Student: The target is a DUF7344 domain-containing protein from Natrialba, or possibly one domain of it: MDNWEGMFLDSVYDMLSETRCRYVLYHLNEVEETTVKELARVVTRREQDKPDEDNVTISLIHDHLPRLAGVGVIDYERANGTVETTDRFDPARETIERSKRTELEGGSSSTELTENR

The starting binder is an antibody Fv: VH: DVQLQESGPSLVKPSQTLSLTCSVTGDSVLKGAWSWIRKFPGNRLEYMGYVDYFGDTVYNPSLKSRISITRDTSKNQYYLDLNSVTTEDTATYYCANLNLRYWGQGTLVTVSA VL: DIVLTQSPATLSVTPGNSVSLSCRASQSVDNTLHWYQQKSHESPRLLIKFASKLASGIPSRFSGSGSGTDFTLSINSVETEDFGMYFCQQSDEEPRTFGGGTKLEIK

Structure prediction before any mutation:
């Protein structure tokens, strides 16, 4: 395997090791373009301990989004608070989707559809 | 490639529950986030709510006590239930994905005695 | 709730001319304002996302501008297929809301 492909894969798994990075990546996999404000709402709603949304915003701005941008999977424009996927996001999609599927199956706060029609 | 199709009754009596189905093809209901929107007579649109990829729901507060959005991943469908309808709930109902890029055809539901 | 006010309510235009449609928000929505077209007997179609980004498959005669509270959809050289309703929609806050629409009709 190409050495720099292995380093990229290591970066993908590093991102997925953190809960907030996972929730950011899952949302971006669906929408491809969003805002820090929307991401903070998504993370706050999803996390079990119901964190303060302002604190989530601060951590996204100063920690999680800059790191994801540094890997190259997102473009983060801090001045207007926009976040969008890059071409480097696409190779990571399958791994992100597997992580989401695993988290849903282990799903402490997932809502299962149980009603049939 | 993603297609959405609404189905359900076109006539519902006041005080009953309006129940609609959205069938999704070309994508998995589990992988996406899915919305219901309605258009009243007179062209006013209302975003009713959505269910996200984890199954969490976000509802318009004007409907919160009456609305339920659920999904069935085995049938690749998601649903709208709107309780205690009145004639003011007469509208064309659309299913759509979260960012409103893909829409169903719409189904007119009339609430009448 | 964020109220989006669209003006004019109706806009009559001769094909080939250019038009601009206004959407004003009751509070800032930054750039999180989207535009949709709905023709008679059709579902809405996404035209512009995040104020100024053209959606996939939409002709370049459509463009969007603005931020904060004042937004504009522009159609350069209107074609006969462009007549119908136009709606703005914000996703900055829940509940997500739509404007009241502008009807674009043949003069």
């Amino acid at each position: 395997m190409d050495n720099w492909e292995g380093m990229f894969l290591d970066s993908v798994y590093d991102m997925l090791s953190e809960t907030r990075c996972r929730y950011v990546l899952y949302h971006l996999n669906e929408v491809e373009e969003t805002t820090v404000k929307e991401l903070a709402r998504v993370v706050t709603r999803r996390e079990q301990d119901k964190p303060d949304e302002d604190n989530v915003t601060i951590s996204l701005i100063h920690d999680h989004l800059p790191r994801l941008a540094g890997v190259g999977v997102i473009d983060y424009e801090r001045a207007n608070g926009t976040v969008e996927t890059t071409d480097r996001f696409d190779p990571a999609r399958e791994t992100i989707e597997r992580s989401k599927r695993t988290e849903l199956e282990g799903g402490s706060s997932s809502t299962e559809l149980t009603e049939n029609r | 490639d993603v297609q959405l199709q609404e189905s359900g009754p076109s006539l519902v009596k006041p005080s009953q529950t309006l129940s609609l189905t959205c069938s999704v093809t070309g994508d998995s209901v589990l992988k996406g986030a899915w919305s219901w929107i309605r258009k009243f007579p007179g062209n006013r649109l209302e975003y009713m709510g959505y269910v996200d990829y984890f199954g969490d729901t976000v509802y318009n507060p004007s409907l919160k006590s009456r609305i339920s959005i659920t999904r069935d991943t085995s049938k690749n469908q998601y649903y709208l239930d709107l309780n205690s309808v009145t004639t003011e709930d007469t509208a064309t109902y659309y299913c759509a994905n979260l960012n409103l890029r893909y829409w169903g055809q719409g189904t007119l539901v009339t609430v009448s005695a | 709730d964020i109220v989006l006010t669209q003006s004019p309510a109706t806009l009559s235009v001769t094909p080939g001319n250019s038009v601009s449609l206004s959407c004003r928000a009751s509070q800032s929505v930054d750039n999180t304002l989207h535009w949709y077209q709905q023709k008679s007997h059709e579902s809405p179609r996404l035209l512009i996302k995040f104020a100024s980004k053209l959606a996939s498959g939409i002709p370049s005669r459509f463009s969007g501008s603005g931020s904060g509270t004042d937004f504009t959809l522009s159609i350069n050289s209107v074609e006969t297929e462009d007549f119908g309703m136009y709606f703005c929609q914000q996703s900055d806050e829940e509940p997500r809301t739509f404007g009241g629409g502008t009807k674009l009709e043949i003069k």

Where do they meet?

Tutor: Mainly on the target's helices, with neighboring strands and loops. I mark heavy-chain residues H: and light-chain residues L:, numbering each chain sequentially, and leave target residues unprefixed. CDR-H2 lies against Tyr23, Tyr26 and Leu104 and forms salt bridges with Arg45 and Arg46. CDR-L2 covers the strand from Glu33 to Thr35, while CDR-L3 meets Lys37, Glu38 and Arg41. All structures and outcomes here are a model's predictions, plausible but untested by experiment.

Student: What does H:Phe54→Trp do?

Tutor: Predicted affinity is about unchanged, so the starting design stays. Like phenylalanine, the larger ring rests against Tyr23, Tyr26, Arg46 and Leu104. It loses Glu103, and H:Val58 slips away from Arg45. The patch seems to accept extra aromatic bulk without rewarding it.

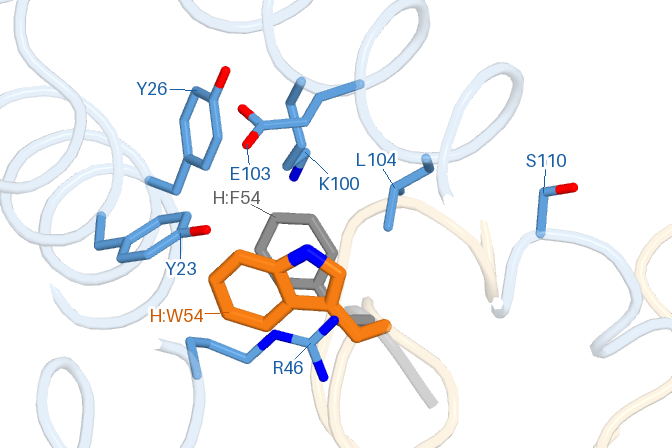
H:Phe54→Trp near Tyr23, Tyr26, Arg46 and Leu104, with the old side chain gray, the new one orange and target residues blue. Throughout, dashed lines are the polar contacts of just the one model drawn; the description keeps to bonds found in a majority of the models.

Student: What about H:Leu30→Asn with L:Thr32→Ala?

Tutor: This mutant is expected to be a stronger binder and becomes the best design so far. In CDR-H1, H:30 gives up its hydrophobic contact with Leu104 and just grazes Lys100. In CDR-L1, L:32 only brushes Thr35, before and after. The gain may be indirect: H:Asp52 adds a salt bridge to Arg46, H:Asn99 hydrogen-bonds to the Glu33 backbone, and L:Phe50 reaches Thr82. Neither mutation can take the credit alone.

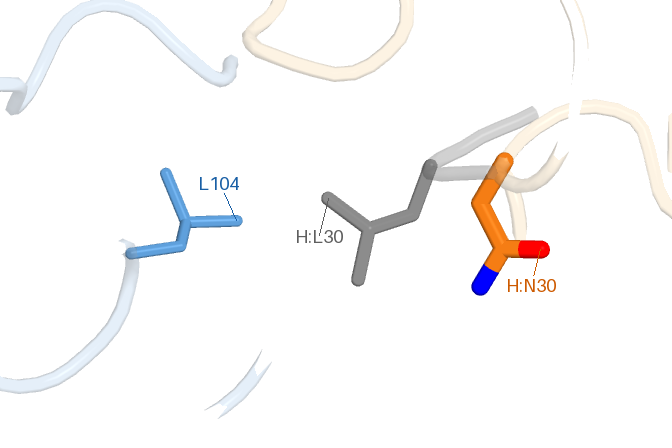
H:Leu30→Asn, shown with the target's Leu104.

Student: On that design, how do H:Phe54→Val and H:Val58→Thr fare?

Tutor: Predicted affinity falls sharply, and both are discarded. Valine keeps Arg46 and Leu104 but no longer reaches Tyr26 or Lys100. H:Thr58 gains a hydrogen bond to Arg45, while L:Glu94 loses its salt bridge to Arg41. Removing the ring probably leaves the patch poorly filled, though the threonine could contribute too.

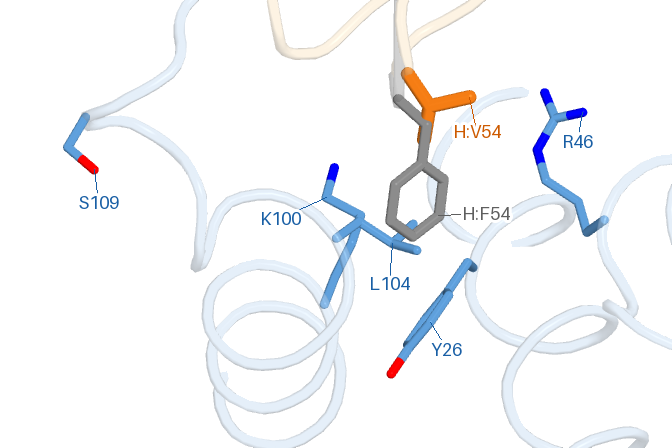
H:Phe54→Val among Tyr26, Arg46, Lys100 and Leu104.

Student: And H:Gly32→Gln with H:Leu98→Asn?

Tutor: That is expected to be a much weaker binder, so neither is kept. Glutamine presses against Glu30, which glycine hardly met, and H:Tyr53 loses its hold on that residue. In CDR-H3, leucine's hydrophobic contact with Val31 gives way to asparagine's glancing ones. Crowding near Glu30, a polar group beside Val31, or both may be responsible.

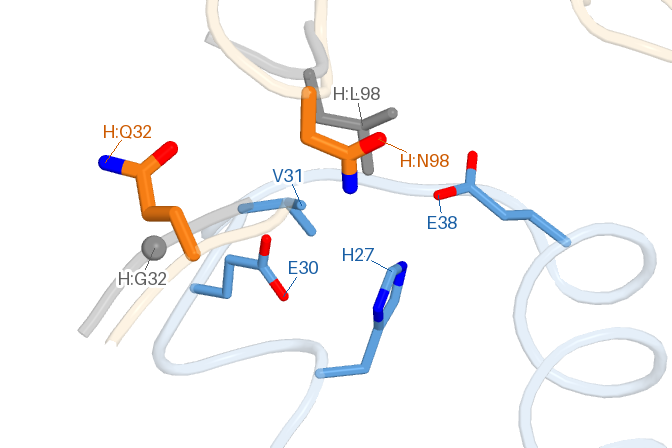
H:Gly32→Gln and H:Leu98→Asn beside His27, Glu30 and Val31.

Student: Suppose H:Lys31→Tyr is combined with H:Phe54→Trp.

Tutor: Predicted affinity stays about level, and the pair is not adopted. Lysine only skimmed Asn29, Glu30 and Glu97, whereas tyrosine lies against Arg101 and Leu104 and makes a backbone hydrogen bond with Lys100. Tryptophan again covers the Tyr26 patch. However, the H:Asp52 bridge to Arg46 and the H:Asn99 bond to Glu33 disappear, perhaps cancelling the gains.

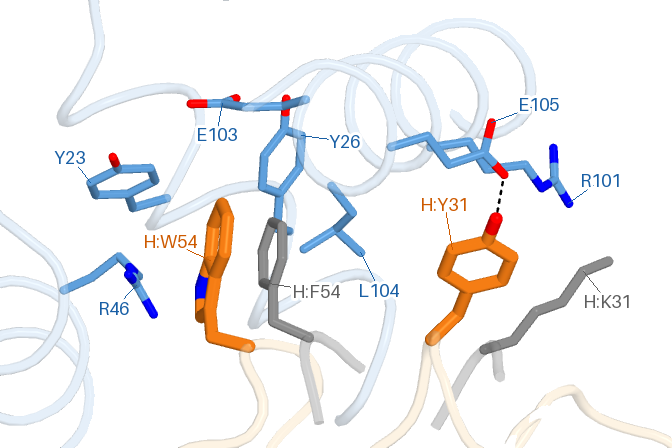
H:Lys31→Tyr and H:Phe54→Trp with Tyr23, Tyr26, Arg46, Arg101 and Leu104.

Student: What happens with H:Lys31→Arg?

Tutor: There is no real change in predicted affinity, so lysine stays. Arginine preserves the positive charge but merely grazes Glu30 and Lys100, forming no salt bridge. Both side chains seem too loosely engaged for the swap to matter.

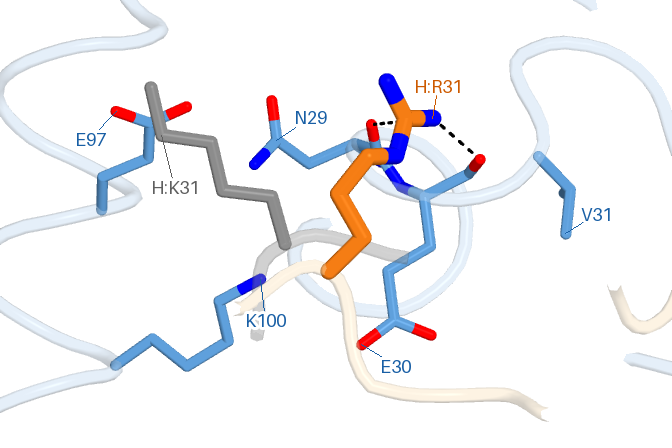
H:Lys31→Arg near Glu30, Glu97 and Lys100.

Student: How about L:Asp92→Pro and L:Glu94→Leu in CDR-L3?

Tutor: They bring a large fall in predicted affinity and are dropped. Aspartate had a salt bridge to Lys37 and a backbone hydrogen bond with Arg41; proline keeps neither. Leucine touches Arg41 but cannot replace glutamate's salt bridge, and the backbone bond from L:Ser91 to Arg41 also goes. This basic surface likely wants acidic partners, and proline may distort the loop as well.

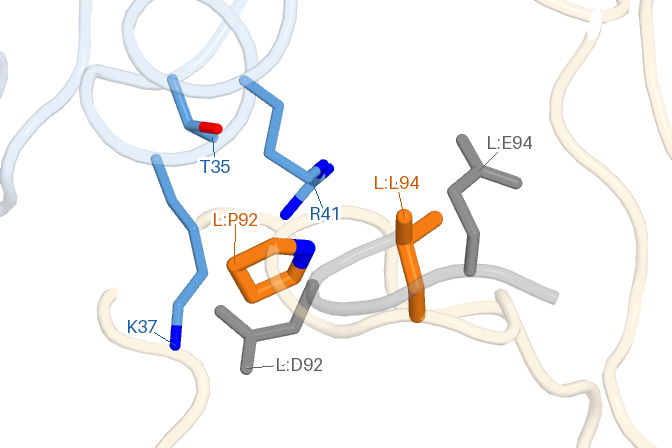
L:Asp92→Pro and L:Glu94→Leu facing Thr35, Lys37 and Arg41.

Student: What comes of H:Lys31→Asn together with L:Asn31→Val?

Tutor: Predicted affinity rises, making this the best design so far. H:Asn31 remains loosely engaged, near Glu30 and Lys100. L:Val31 trades a hydrogen bond to the Asn80 backbone for close packing against that residue. Elsewhere H:Tyr53 settles against Tyr26, and H:Asn99 replaces H:Leu98 against the target's Val31. A snugger fit is plausible, but the contacts don't reveal which mutation helps.

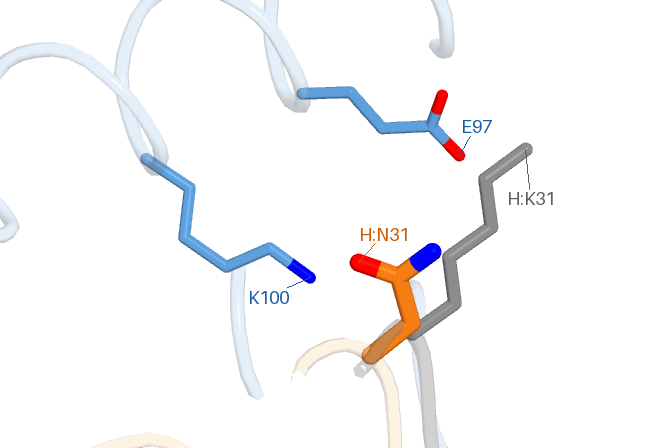
H:Lys31→Asn, shown with Glu97 and Lys100.

Student: From there, what do H:Tyr50→Glu and L:Val31→Phe give?

Tutor: The mutant is expected to be a weaker binder and is set aside. Glutamate might seem a natural partner for Arg45, but it makes no lasting target contact, whereas tyrosine hydrogen-bonded to that arginine. H:Asp52 also loses its bridge to Arg45, although L:Glu94 gains one. Phenylalanine simply takes valine's place against Asn80. The reshuffling around Arg45 is one possible cause.

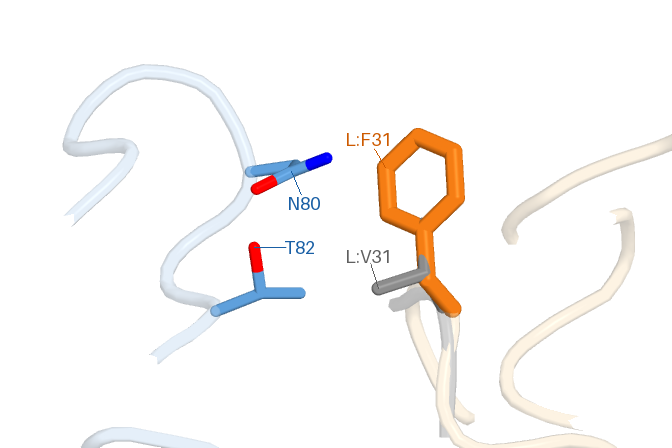
L:Val31→Phe beside Asn80 and Thr82.

Student: And L:Lys49→Arg with L:Glu94→Asp?

Tutor: Predicted affinity holds roughly steady, and neither is carried forward. Arginine at framework position L:49 keeps lysine's packing and salt bridge with Glu33, and aspartate keeps the bridge to Arg41. Charge may matter more here than exact side-chain length.

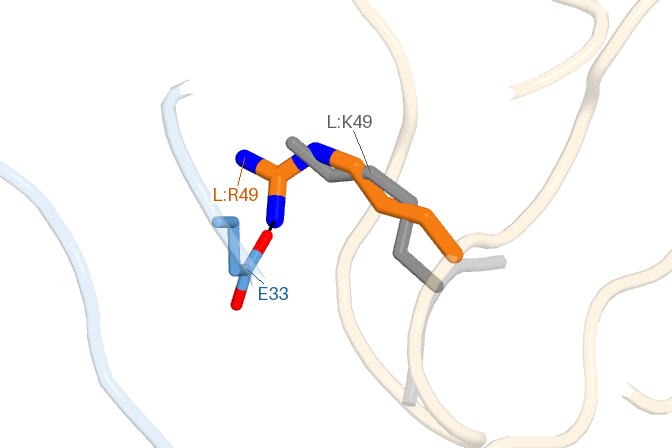
L:Lys49→Arg next to Glu33.

Student: What does L:Phe50→Arg do in CDR-L2?

Tutor: It lowers predicted affinity, so phenylalanine stays. The ring covered Glu33, Thr34 and Thr35. Arginine forms salt bridges with Glu33 and Glu84 and touches Thr82, but leaves Thr34 and Thr35. Exposed salt bridges compete with water, and L:Lys49 and L:Lys53 already serve these glutamates, so covering the strand is probably worth more.

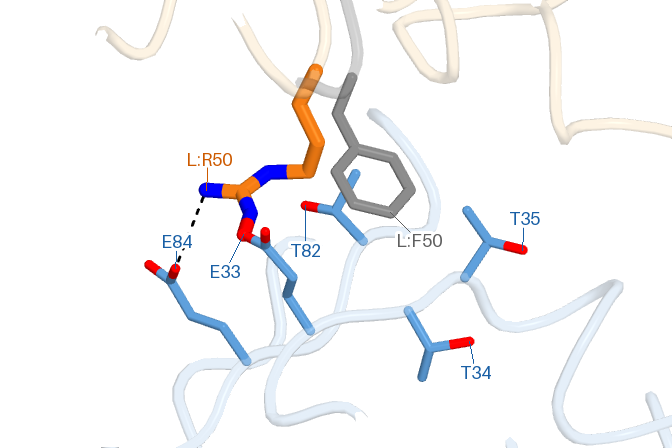
L:Phe50→Arg with Glu33, Thr34, Thr35, Thr82 and Glu84.

Student: What about H:Tyr53→Phe?

Tutor: It is expected to bind about as well and is not taken up. Without the hydroxyl, the ring still meets Tyr26 and exchanges Lys100 for His27. The hydroxyl appears to contribute little.

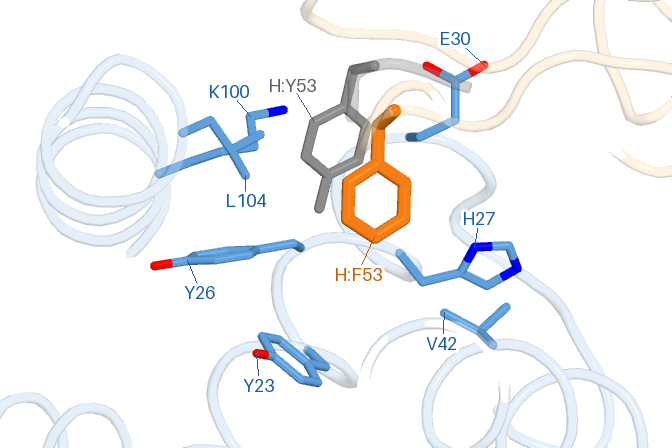
H:Tyr53→Phe among Tyr26, His27, Glu30 and Lys100.

Student: How do H:Phe54→Tyr and L:Ser91→Tyr fare together?

Tutor: Predicted affinity falls, and both are left behind. H:Tyr54 keeps Tyr23, Arg46 and Leu104 but loses Tyr26. L:Tyr91 retains serine's backbone bond with Arg41 and adds contact with Thr35 and Glu38. The extra surface evidently doesn't ensure a gain, though this pair cannot show which tyrosine is costly.

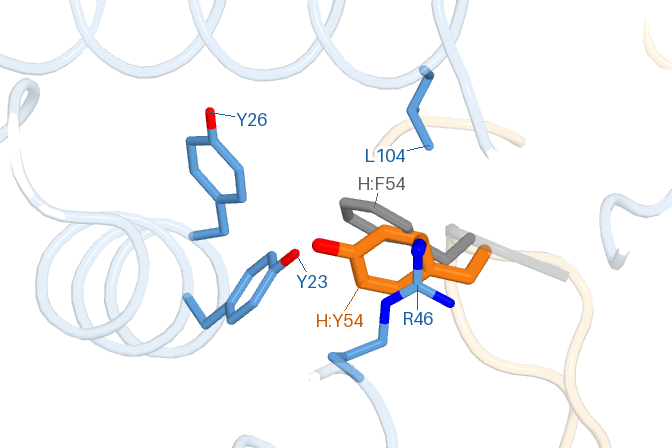
H:Phe54→Tyr with Tyr23, Tyr26, Arg46 and Leu104.

Student: And H:Tyr53→Val?

Tutor: This is expected to be a stronger binder, and it becomes the best design so far. Tyrosine lay against Tyr26 and Lys100. Valine keeps Tyr26, adds Glu30 and makes a backbone hydrogen bond with Lys100, while neighboring H:Phe54 now reaches Val42. Since phenylalanine at H:53 made little difference, shedding the ring may be what lets the loop sit closer.

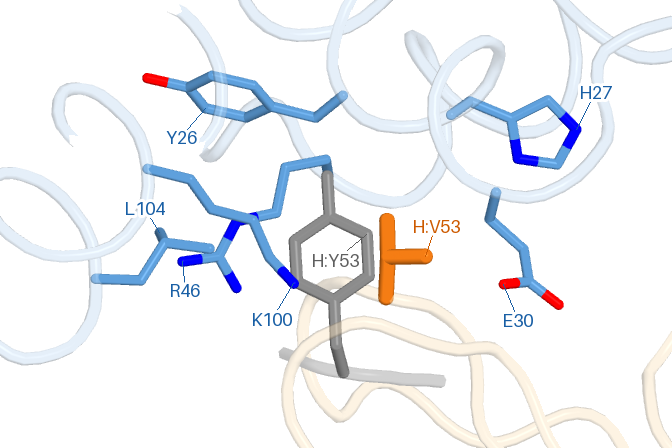
H:Tyr53→Val near Tyr26, His27, Glu30 and Lys100.

Student: With that valine in place, what does H:Phe54→Tyr do alone?

Tutor: Predicted affinity falls, so phenylalanine is retained. Tyrosine preserves the contacts with Tyr23, Tyr26, Val42, Arg46 and Leu104, and even adds a hydrogen bond to the Tyr23 backbone. The contacts alone don't explain the loss. Perhaps burying a hydroxyl at the ring's tip costs more than that bond repays.

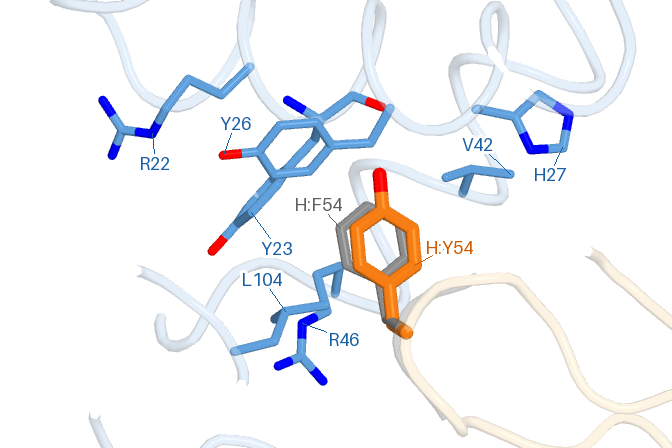
H:Phe54→Tyr among Tyr23, Tyr26, Val42, Arg46 and Leu104.

Student: What about H:Asp52→Asn with L:Lys49→His?

Tutor: The pair is expected to make a weaker binder and is not kept. Asparagine loses aspartate's salt bridge to Arg45 and finds no stable partner. Histidine offers Glu33 only a hydrogen bond, where lysine gave packing and a salt bridge. Each removes a charge pair, so either or both could account for the fall.

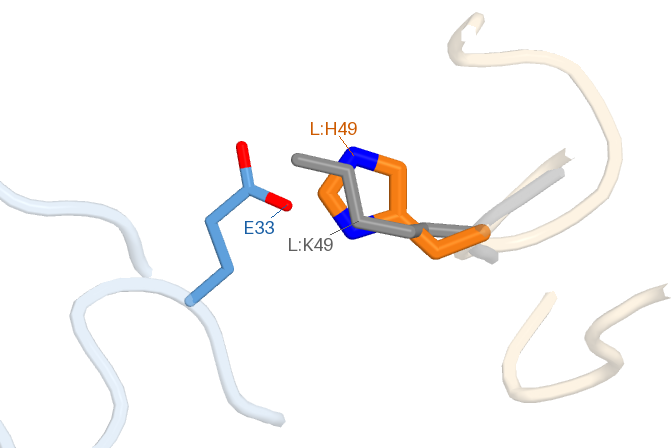
L:Lys49→His beside Glu33.

Student: And H:Asn30→Gly with H:Val53→Tyr?

Tutor: Predicted affinity drops, and the best design so far stands. H:Asn30 had come to make a backbone hydrogen bond with Lys100, but glycine drifts out of contact. Tyrosine touches Tyr26, Glu30 and Lys100 and bonds to the His27 backbone, yet valine's backbone bond with Lys100 goes, and H:Phe54 leaves Val42. This fits a preference for valine, although glycine's flexibility may also cost something.

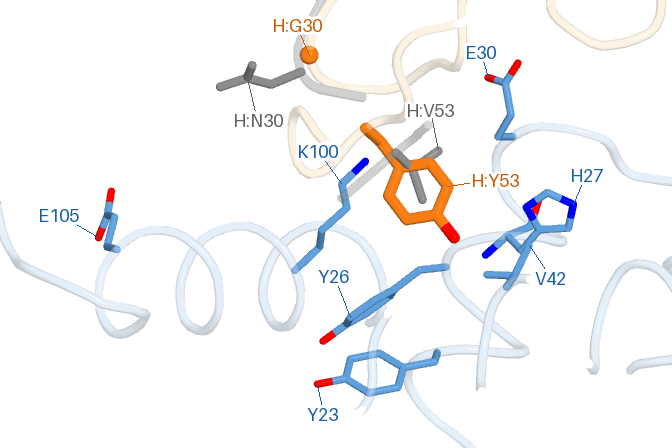
H:Asn30→Gly and H:Val53→Tyr with Tyr26, His27, Glu30 and Lys100.

Student: Which design comes out best overall?

Tutor: The one carrying H:Leu30→Asn, H:Lys31→Asn, H:Tyr53→Val, L:Asn31→Val and L:Thr32→Ala. It is expected to be a much stronger binder than the start, and its interface is predicted with confidence.

Its sequence is: VH: DVQLQESGPSLVKPSQTLSLTCSVTGDSVNNGAWSWIRKFPGNRLEYMGYVDVFGDTVYNPSLKSRISITRDTSKNQYYLDLNSVTTEDTATYYCANLNLRYWGQGTLVTVSA VL: DIVLTQSPATLSVTPGNSVSLSCRASQSVDVALHWYQQKSHESPRLLIKFASKLASGIPSRFSGSGSGTDFTLSINSVETEDFGMYFCQQSDEEPRTFGGGTKLEIK

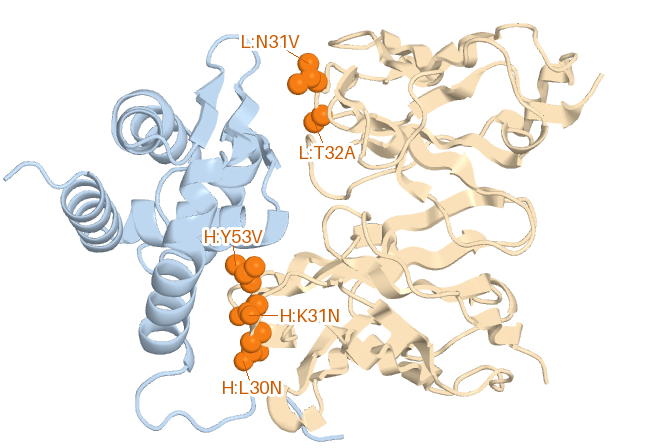
The final complex, with the target pale blue, the binder pale orange and the side chains that differ from the start as orange spheres.

Student: So what does this target want from a binder?

Tutor: The predictions favor an aromatic ring at H:54, against Tyr23, Tyr26, Val42, Arg46 and Leu104. Phenylalanine suits it and tryptophan is tolerated, but tyrosine does worse. Next door they favor a compact valine at H:53, with backbone bonds from H:53 and H:30 to Lys100. They also favor L:Phe50 over arginine for covering Glu33 to Thr35.

Around these contacts, they favor complementary charges: H:Asp52 and H:Asp56 for Arg45 and Arg46; L:Asp92, L:Glu93 and an acid at L:94 for Lys37 and Arg41; L:Lys49 and L:Lys53 for Glu33 and Glu84; and L:Arg96 for Glu38. That rests partly on paired mutations and partly on modelled contacts alone. The asparagines at H:30 and H:31, L:Val31 and L:Ala32 are likewise supported only in pairs.

With the same caution about pairs, the predictions argue against shrinking H:54, enlarging H:Gly32 while making H:Leu98 polar, putting proline at L:92, or neutralizing salt bridges. They also advise against giving up a well-seated phenylalanine just to add a hydrogen bond or a charge pair.